Mutations in a minibinder against a Staphylothermus PPC domain-containing protein

The target is a PPC domain-containing protein from Staphylothermus.

Target sequence: MFKLKNIHVFRIPSGEEIVSYINEYAEKHGIEAGMLSIIGSLENVEIGYYDRGLNKYVAKTFPGTYELVSGNGNISLKEGKPMAHIHVVIGDRNYNAHAGHLVKATVYVAEVVILEFEGDKKLVREHMGGDLWLWRTSEE

Starting binder sequence: VTEESEEAYRRALAAARAAYRGGKDLDNFELRRRRSDAIQDLIPEMTDEQGREVAAEMIRLTALHKAERRRRR

Predicted starting complex, target first:
């Protein structure tokens, strides 16, 4: 069972890479488990889709500026380090949406909320084959 | 790849580099705003590969600008 610990509220400086910044923030503050929410505006967004036939993520680059309409994810331990796993919906200037696994992006604006968890056990990702690193389930 | 996509690609690279040169004293927030304004209309005319290359150059220029600002501060 997990309990709420700290609530982190911050803005990522413009020009930073969003995924690495969040991972570094989590490491610096000892965040080992949590949930996160992000809104803002991103530049040069790389979004992945898990291709089951190839057993890996296939990525696409979206150059230029997009609204970060929804950034949703979690923080857990991968190989002993905190790792943010984030899915996004981005919007273009024509109001079309693109969505998937956030690989990387440059921040123009990013407002982040992290709900840090603490619990009796660590929340850990284990390698399950290909590019999949999943939480252990009690039924496996 | 068409002549039109090549022209958009070259114009996008030139615009990114020009915005960087004209904004080297700007913070990253202001630099990216200028750069985005210059490039956004060209993106639909490029191939996915060309778009990736423009993105990579913009990322490189962002890193250079951050390094230059640190040395001046």
């Amino acid at each position: 069972m997990f309990k709420l610990k700290n609530i982190h509220v911050f803005r990522i400086p413009s020009g930073e890479e969003i995924v690495s910044y969040i991972n570094e923030y989590a490491e610096k503050h000892g965040i080992e488990a949590g949930m996160l929410s992000i809104i803002g505006s991103l530049e040069n967004v790389e979004i992945g889709y898990y291709d089951r036939g190839l057993n890996k993520y296939v990525a696409k680059t979206f150059p230029g500026t997009y609204e970060l309409v929804s950034g949703n994810g979690n923080i857990s331990l991968k190989e002993g380090k905190p790792m943010a796993h984030i899915h996004v919906v981005i919007g273009d200037r024509n109001y079309n949406a693109h969505a998937g696994h956030l690989v990387k992006a440059t921040v123009y604006v990013a407002e982040v909320v992290i709900l840090e968890f603490e619990g009796d056990k660590k929340l850990v990702r284990e390698h399950m084959g290909g590019d999949l690193w999943l939480w252990r389930t009690s039924e496996e | 790849v068409t002549e039109e996509s090549e022209e958009a690609y070259r114009r996008a690279l030139a615009a990114a580099r020009a915005a960087y040169r004209g904004g080297k004293d700007l913070d990253n927030f202001e630099l990216r705003r200028r750069r985005s304004d210059a490039i956004q209309d060209l993106i639909p005319e490029m191939t996915d590969e060309q778009g990736r290359e423009v993105a990579a150059e913009m990322i490189r220029l962002t890193a250079l600008h951050k390094a230059e600002r640190r040395r001046r501060r």

All structures and binding outcomes described here are computational predictions, and none has been measured.

Trial 1. With N28Q, the binder is predicted to bind about as strongly as the starting design, which remains the incumbent. N28, in helix 2, only grazes target S14, whereas the longer glutamine rests against it. Nearby, binder R32 gains a salt bridge to target E43 but loses its packing and backbone hydrogen bond with S14, and binder S36 loses its hydrogen bond to E43. These changes plausibly cancel.

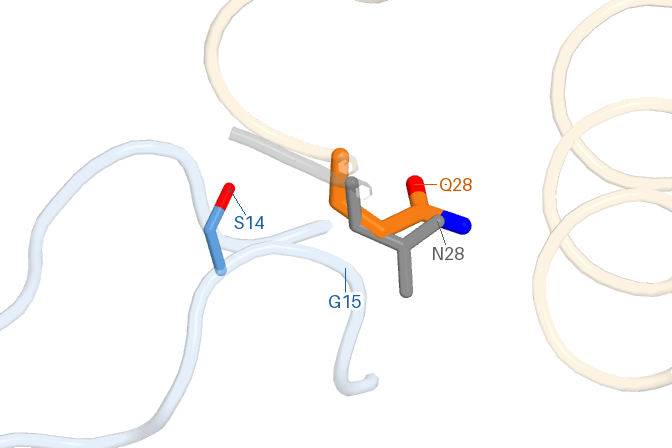
N28Q beside target S14 and G15, with the old side chain in gray, the new one in orange and target residues in blue. Throughout, dashed lines are the polar contacts of just the one model drawn; only those that persist from model to model count as bonds in the text.

Trial 2. The I43K variant looks, in prediction, like a worse binder than the incumbent. I43, in helix 2, lies against the ring of target P63. The variant cannot be placed reliably on the target, so its contacts are unknown, but a charged lysine is probably a poor partner for that nonpolar ring. Isoleucine stays.

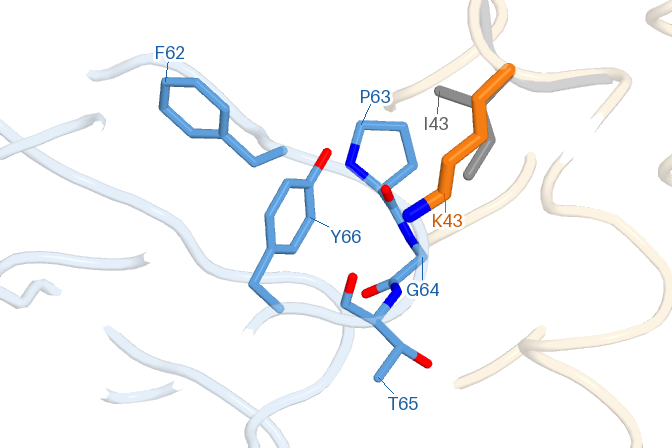
I43K laid onto the earlier design's pose, near target F62, P63, G64, T65 and Y66.

Trial 3. The computed binding call for R32Q, Q40M and G51M together is a gain. In helix 2, R32 forms hydrogen bonds with target S14; Q32 instead bonds to target E43 and the V107 backbone, while keeping contact with target Y108. M40 gives up glutamine's hydrogen bond to the target T65 backbone and lies across target G64, Y66 and R93. In helix 3, M51 supplies a nonpolar side chain against target P63, which glycine scarcely reaches. Binder S36 loses its bond to E43. Both the added nonpolar contact and the redirected hydrogen bonds may help, but their shares cannot be separated. All three mutations enter the incumbent.

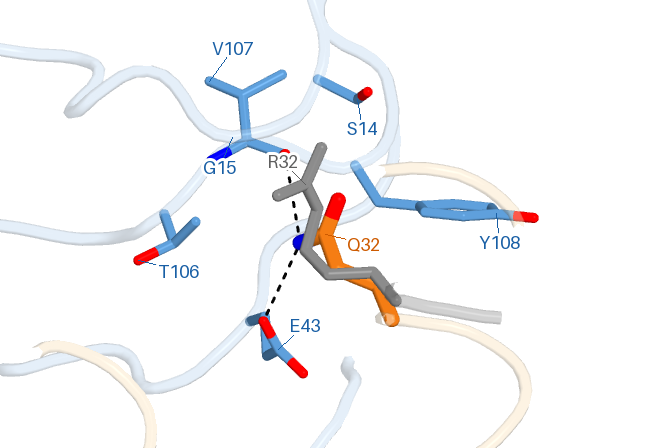
R32Q among target S14, G15, E43, T106, V107 and Y108.

Trial 4. With R35Q, the binder is expected to bind about as strongly as the incumbent. R35, in helix 2, forms a salt bridge with target E43, while glutamine makes no lasting target contact. Binder M58 also loses contact with E43, but binder S36 regains its hydrogen bond to that residue and meets target G64. The salt bridge seems dispensable, perhaps because serine offers the carboxylate another partner. The incumbent keeps R35.

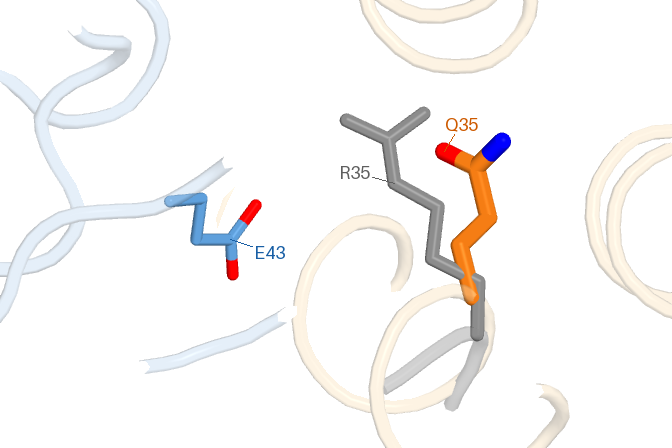
R35Q beside target E43.

Trial 5. The variant combining Q32R, I43A and M58Q is modelled as a worse binder than the incumbent and is set aside. It replaces the glutamine bonded to target E43 and V107, shortens the side chain on target P63, and puts an amide where M58, in helix 3, lies against target E43 and N44. No dependable binding arrangement emerges. Reduced nonpolar contact is a reasonable suspicion, though no single mutation can be blamed.

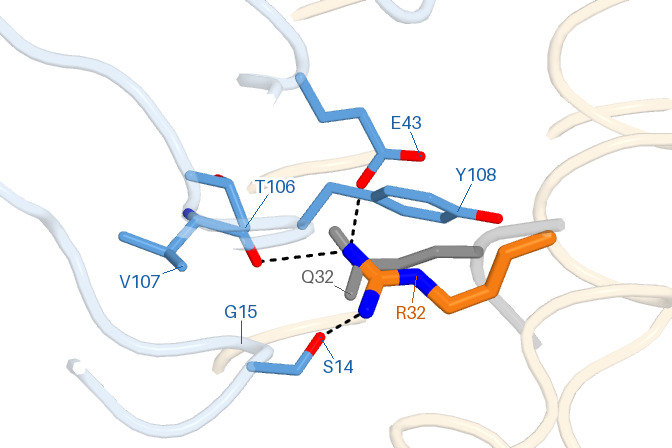
Q32R with target S14, G15, E43, T106, V107 and Y108.

Trial 6. The predicted call for M51R is a large loss. M51 covers target P63 from helix 3, and with arginine there the binder's placement becomes uncertain. As with lysine at position 43, the likely difficulty is a charged group beside a proline ring that offers nothing to compensate for lost hydration. Methionine is retained.

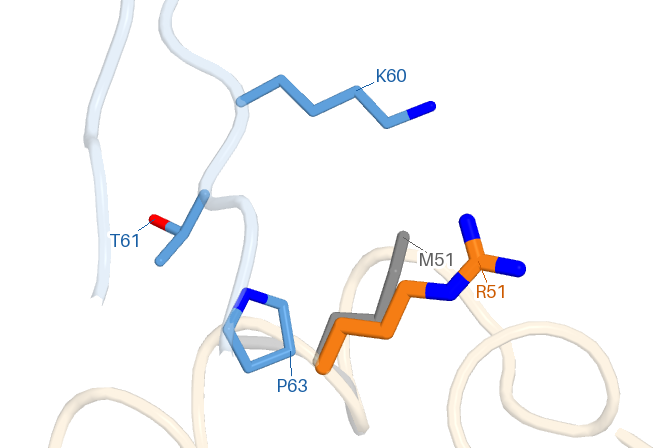
M51R laid onto the earlier design's pose, near target K60, T61 and P63.

Trial 7. With F29Y, R35H and M58R, the binder is predicted to bind far more weakly than the incumbent. Before mutation, F29 contacts target S14 and Y108, R35 pairs with target E43, and M58 lies along target E43 and N44. The variant adds a ring hydroxyl, exchanges arginine for a shorter, mostly neutral histidine, and puts a charge in place of methionine. Its modelled position is too doubtful to show which change matters, and none is kept.

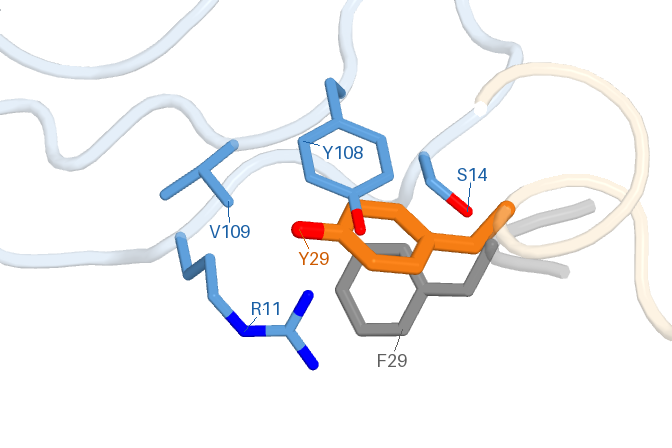
F29Y laid onto the earlier design's pose, near target R11, S14, Y108 and V109.

Trial 8. The N28Q variant, now built on the design from trial 3, looks like a better binder than the incumbent in prediction. Asparagine here already contacts target S14, and glutamine, longer by a methylene, extends the contact to target G15. Binder R33 comes against target Y108, while binder F29 leaves S14. The same mutation makes no difference in trial 1, so its value appears to depend on its surroundings, possibly on having glutamine rather than arginine a helical turn away at position 32. Q28 is carried forward.

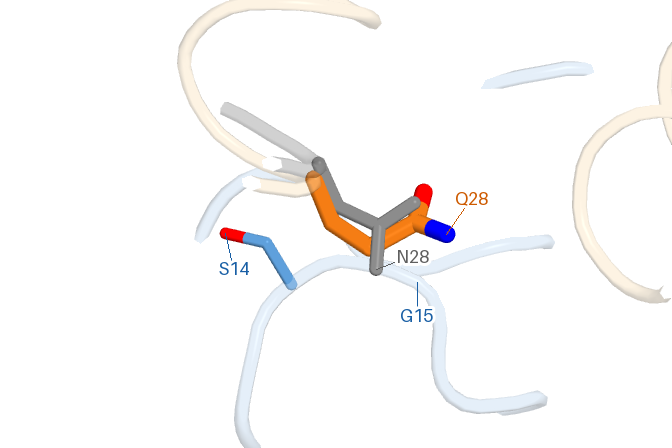
N28Q beside target S14 and G15.

Trial 9. The computed call for M58E is a large loss. Methionine rests against target E43 and N44 without bringing any charge. The variant has no trustworthy placement, but a glutamate in the same spot would be partly shielded from water and close to the E43 carboxylate, making repulsion a plausible contributor. The incumbent keeps M58.

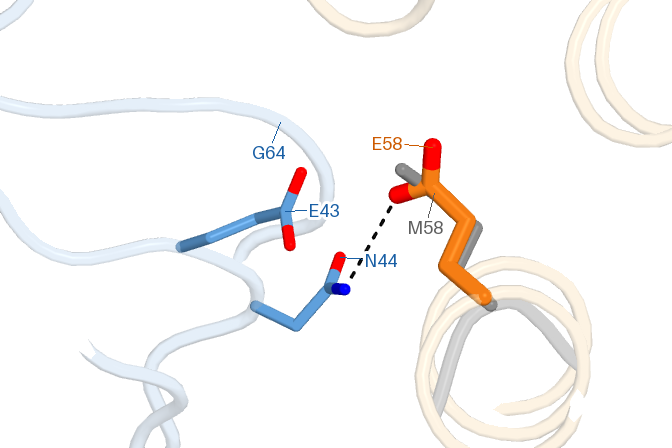
M58E near target E43, N44 and G64.

Trial 10. With S36L, the binder is expected to bind far more weakly than the incumbent. S36 sits midway along the contact face of helix 2 and forms a hydrogen bond with target T65. Leucine removes the hydroxyl and adds branched bulk, and the prediction no longer settles on a clear complex. The helix may pass too close to the target here to admit it. Serine stays.

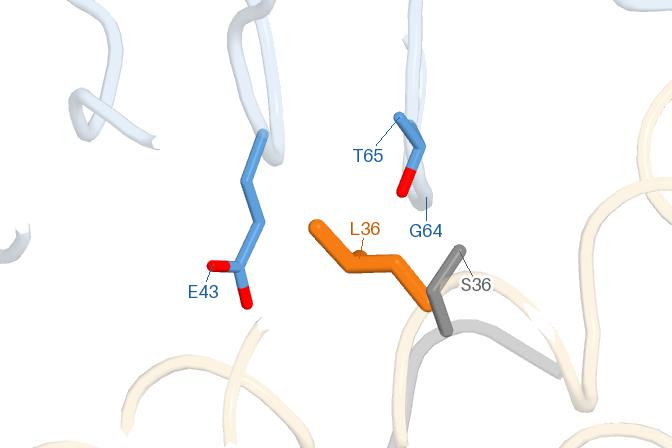
S36L near target E43, G64 and T65.

Trial 11. The I43V variant is modelled as a better binder than the incumbent and replaces it. Valine keeps isoleucine's contact with target P63, and binder I39, a turn away in helix 2, now meets that proline too. Trimming a carbon while preserving a branched, nonpolar side chain may let the helix fit more closely around the ring.

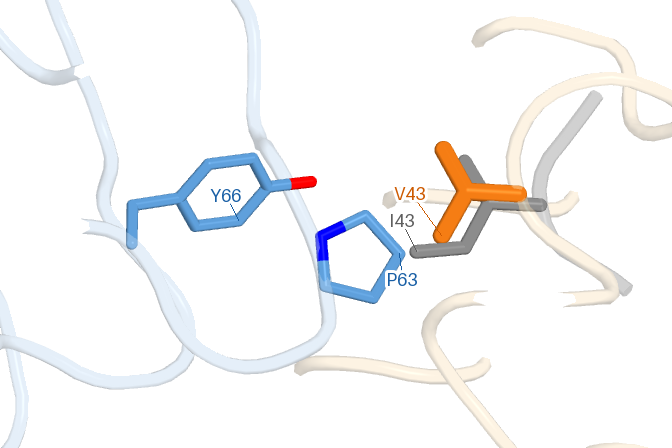
I43V beside target P63 and Y66.

Trial 12. The predicted call for Q32R, M51Q and A67E is a large loss. R32 gains a salt bridge to target E43 and a hydrogen bond to target S14, but lacks the bonds that Q32 now makes to the target backbone at G15 and V107. Q51 still meets target P63, with a more polar side chain, and position 67 in helix 3 has no persistent target contact either way. Binder Q28, M40 and M58 lose contact with target G15, T65 and E43, respectively. The new salt bridge apparently cannot offset the combined disruption, and the incumbent stands.

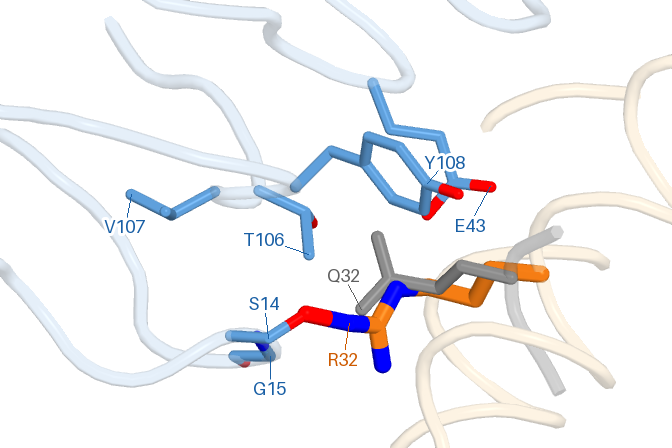
Q32R among target S14, G15, E43, T106, V107 and Y108.

Trial 13. With A55G, the binder is predicted to bind far more weakly than the incumbent. The methyl group of A55, in helix 3, fits against target N44 and P63; glycine only brushes these residues and target T61. Removing the methyl probably leaves a gap, and glycine's flexibility may also weaken the helix. Alanine is retained.

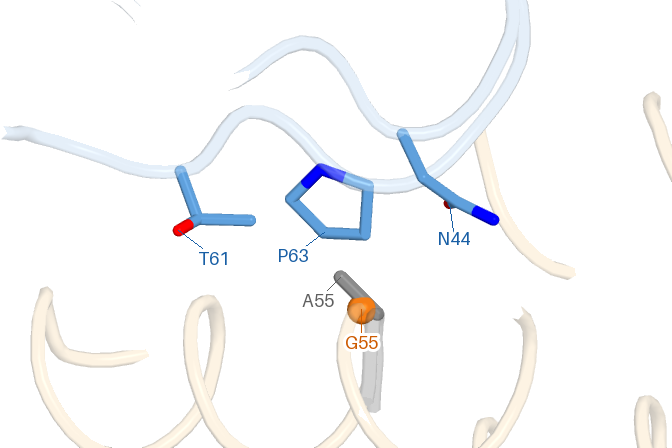
A55G near target N44, T61 and P63.

Trial 14. The variant combining F29Y, M46S and M51I looks, by computation, like a far worse binder than the incumbent. F29 contacts target Y108, the binder's loop residue M46 lies at the fringe of target P63, and M51 sits directly against that proline. The new contacts cannot be read with confidence. Isoleucine is nonpolar but lacks methionine's reach and flexibility, which could matter, as could either of the other mutations. None is carried forward.

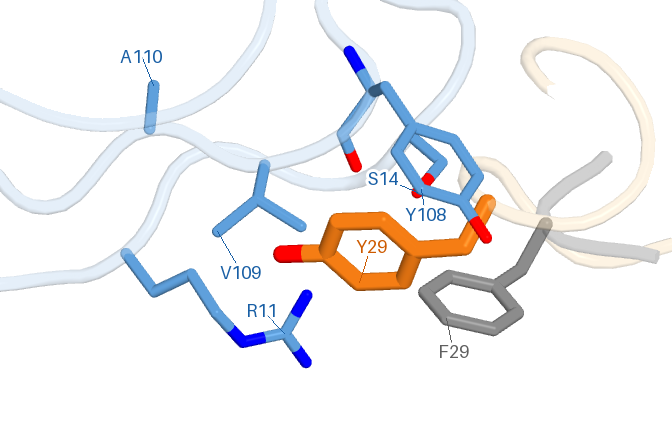
F29Y laid onto the earlier design's pose, near target R11, S14, Y108, V109 and A110.

Trial 15. The computed call for D41E is a gain. D41, in helix 2, forms a salt bridge with target R93, whereas the longer glutamate keeps the negative charge but makes only marginal contact with that arginine. The contacts do not explain the improvement. E41 enters the incumbent.

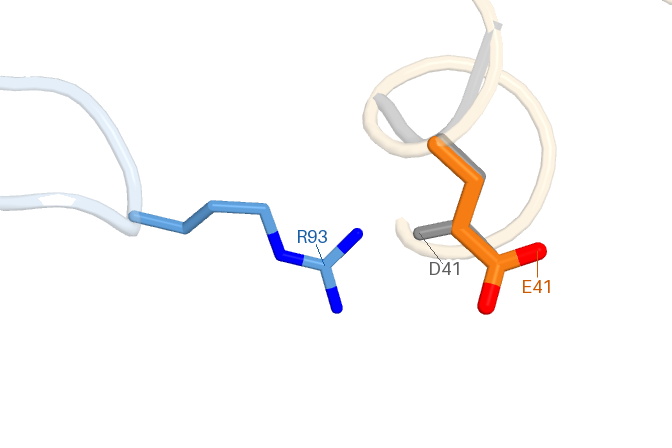
D41E beside target R93.

Trial 16. With Q32R, R52A and M58Q, the binder is expected to bind far more weakly than the incumbent, which stays. R32 again trades backbone bonds at target G15 and V107 for a bond to target S14 and a salt bridge to target E43. In helix 3, A52 hardly reaches target T61, against which arginine rests. Q58 keeps contact with target N44 and forms hydrogen bonds to E43 and the target G64 backbone. Binder F29 gains contact with target V109 and binder S36 bonds to the target T65 backbone, but binder Q28, R33 and I39 part from target G15, Y108 and G64, respectively. Taken together, the new polar bonds seem a poor exchange for the lost fit.

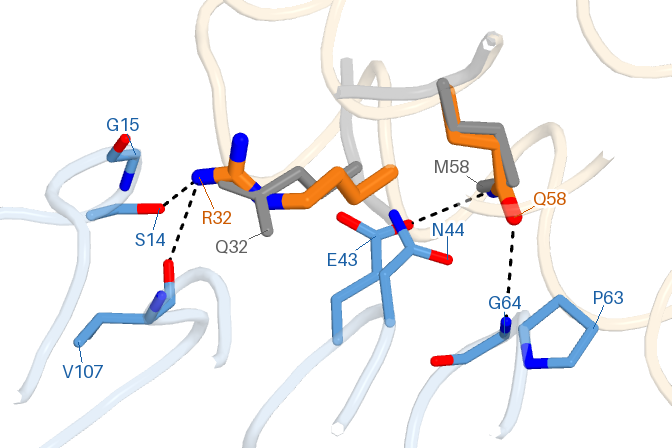
Q32R and M58Q with target S14, G15, E43, N44, P63, G64 and V107.

Trial 17. The variant combining F29Y, D48P and R52K is modelled as a worse binder than the incumbent. Y29 meets target Y108 as phenylalanine does. Early in helix 3, P48 loses aspartate's contact and salt bridge with target K60, and K52 only skims target T61. Binder I39 and V54 come away from target P63, although binder T62 gains contact with target G15. A looser hold on the target stretch from K60 to P63 may account for the loss, and the mutations are not kept.

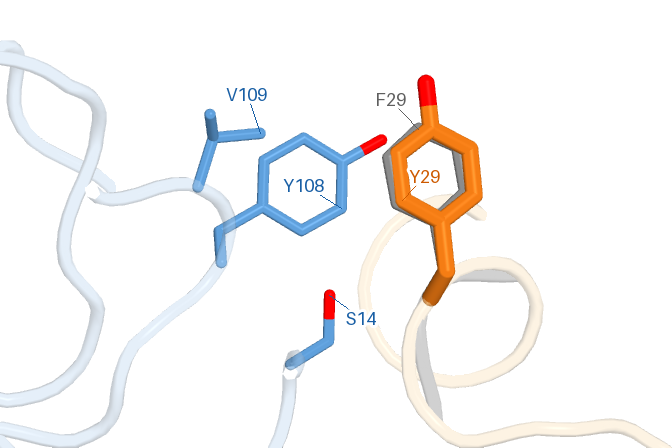
F29Y near target S14, Y108 and V109.

The best design overall is the incumbent from trial 15. It carries N28Q, R32Q, Q40M, D41E, I43V and G51M, and is predicted to bind far better than the starting design.

Final binder sequence: VTEESEEAYRRALAAARAAYRGGKDLDQFELQRRRSDAIMELVPEMTDEQMREVAAEMIRLTALHKAERRRRR

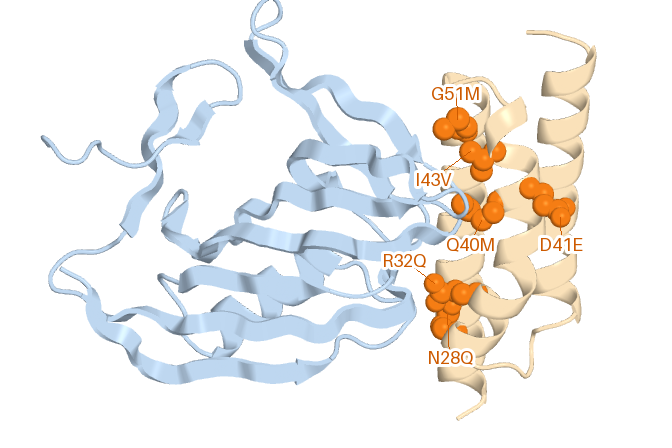
The whole final complex, with the target in pale blue, the binder in pale orange and side chains that differ from the start as orange spheres.

The predictions favor a binder that surrounds target P63 with well-fitted nonpolar side chains, here I39, V43, M51, V54 and A55. Single mutations support valine over isoleucine at position 43 and alanine over glycine at 55. Beside this cluster, binder M40 spans target G64 to Y66 and R93, while binder M58 lies against target E43 and N44, and binder I59 against N44.

At the neighboring polar patch, the favored design uses neutral amides: Q28 reaches target S14 and G15, and Q32 forms hydrogen bonds to target E43 and the G15 and V107 backbones. Binder F29 and R33 meet target Y108, and the small S36 bonds to target T65. The gain from Q32, M40 and M51 is shown only as a group, and Q28 helps only once they are present.

Salt bridges are a less dependable guide. Binder R35, D48 and K66 pair with target E43, K60 and E16, respectively, yet the first can go without predicted cost, the other two are not tested alone, and glutamate is favored at binder position 41 despite losing the bridge to target R93. The predictions argue most clearly against positive charge at binder positions 43 and 51, negative charge at 58, a bulky nonpolar residue at 36 and glycine at 55. Every variant introducing tyrosine at 29 or restoring arginine at 32 also fares worse, though always in company with other mutations.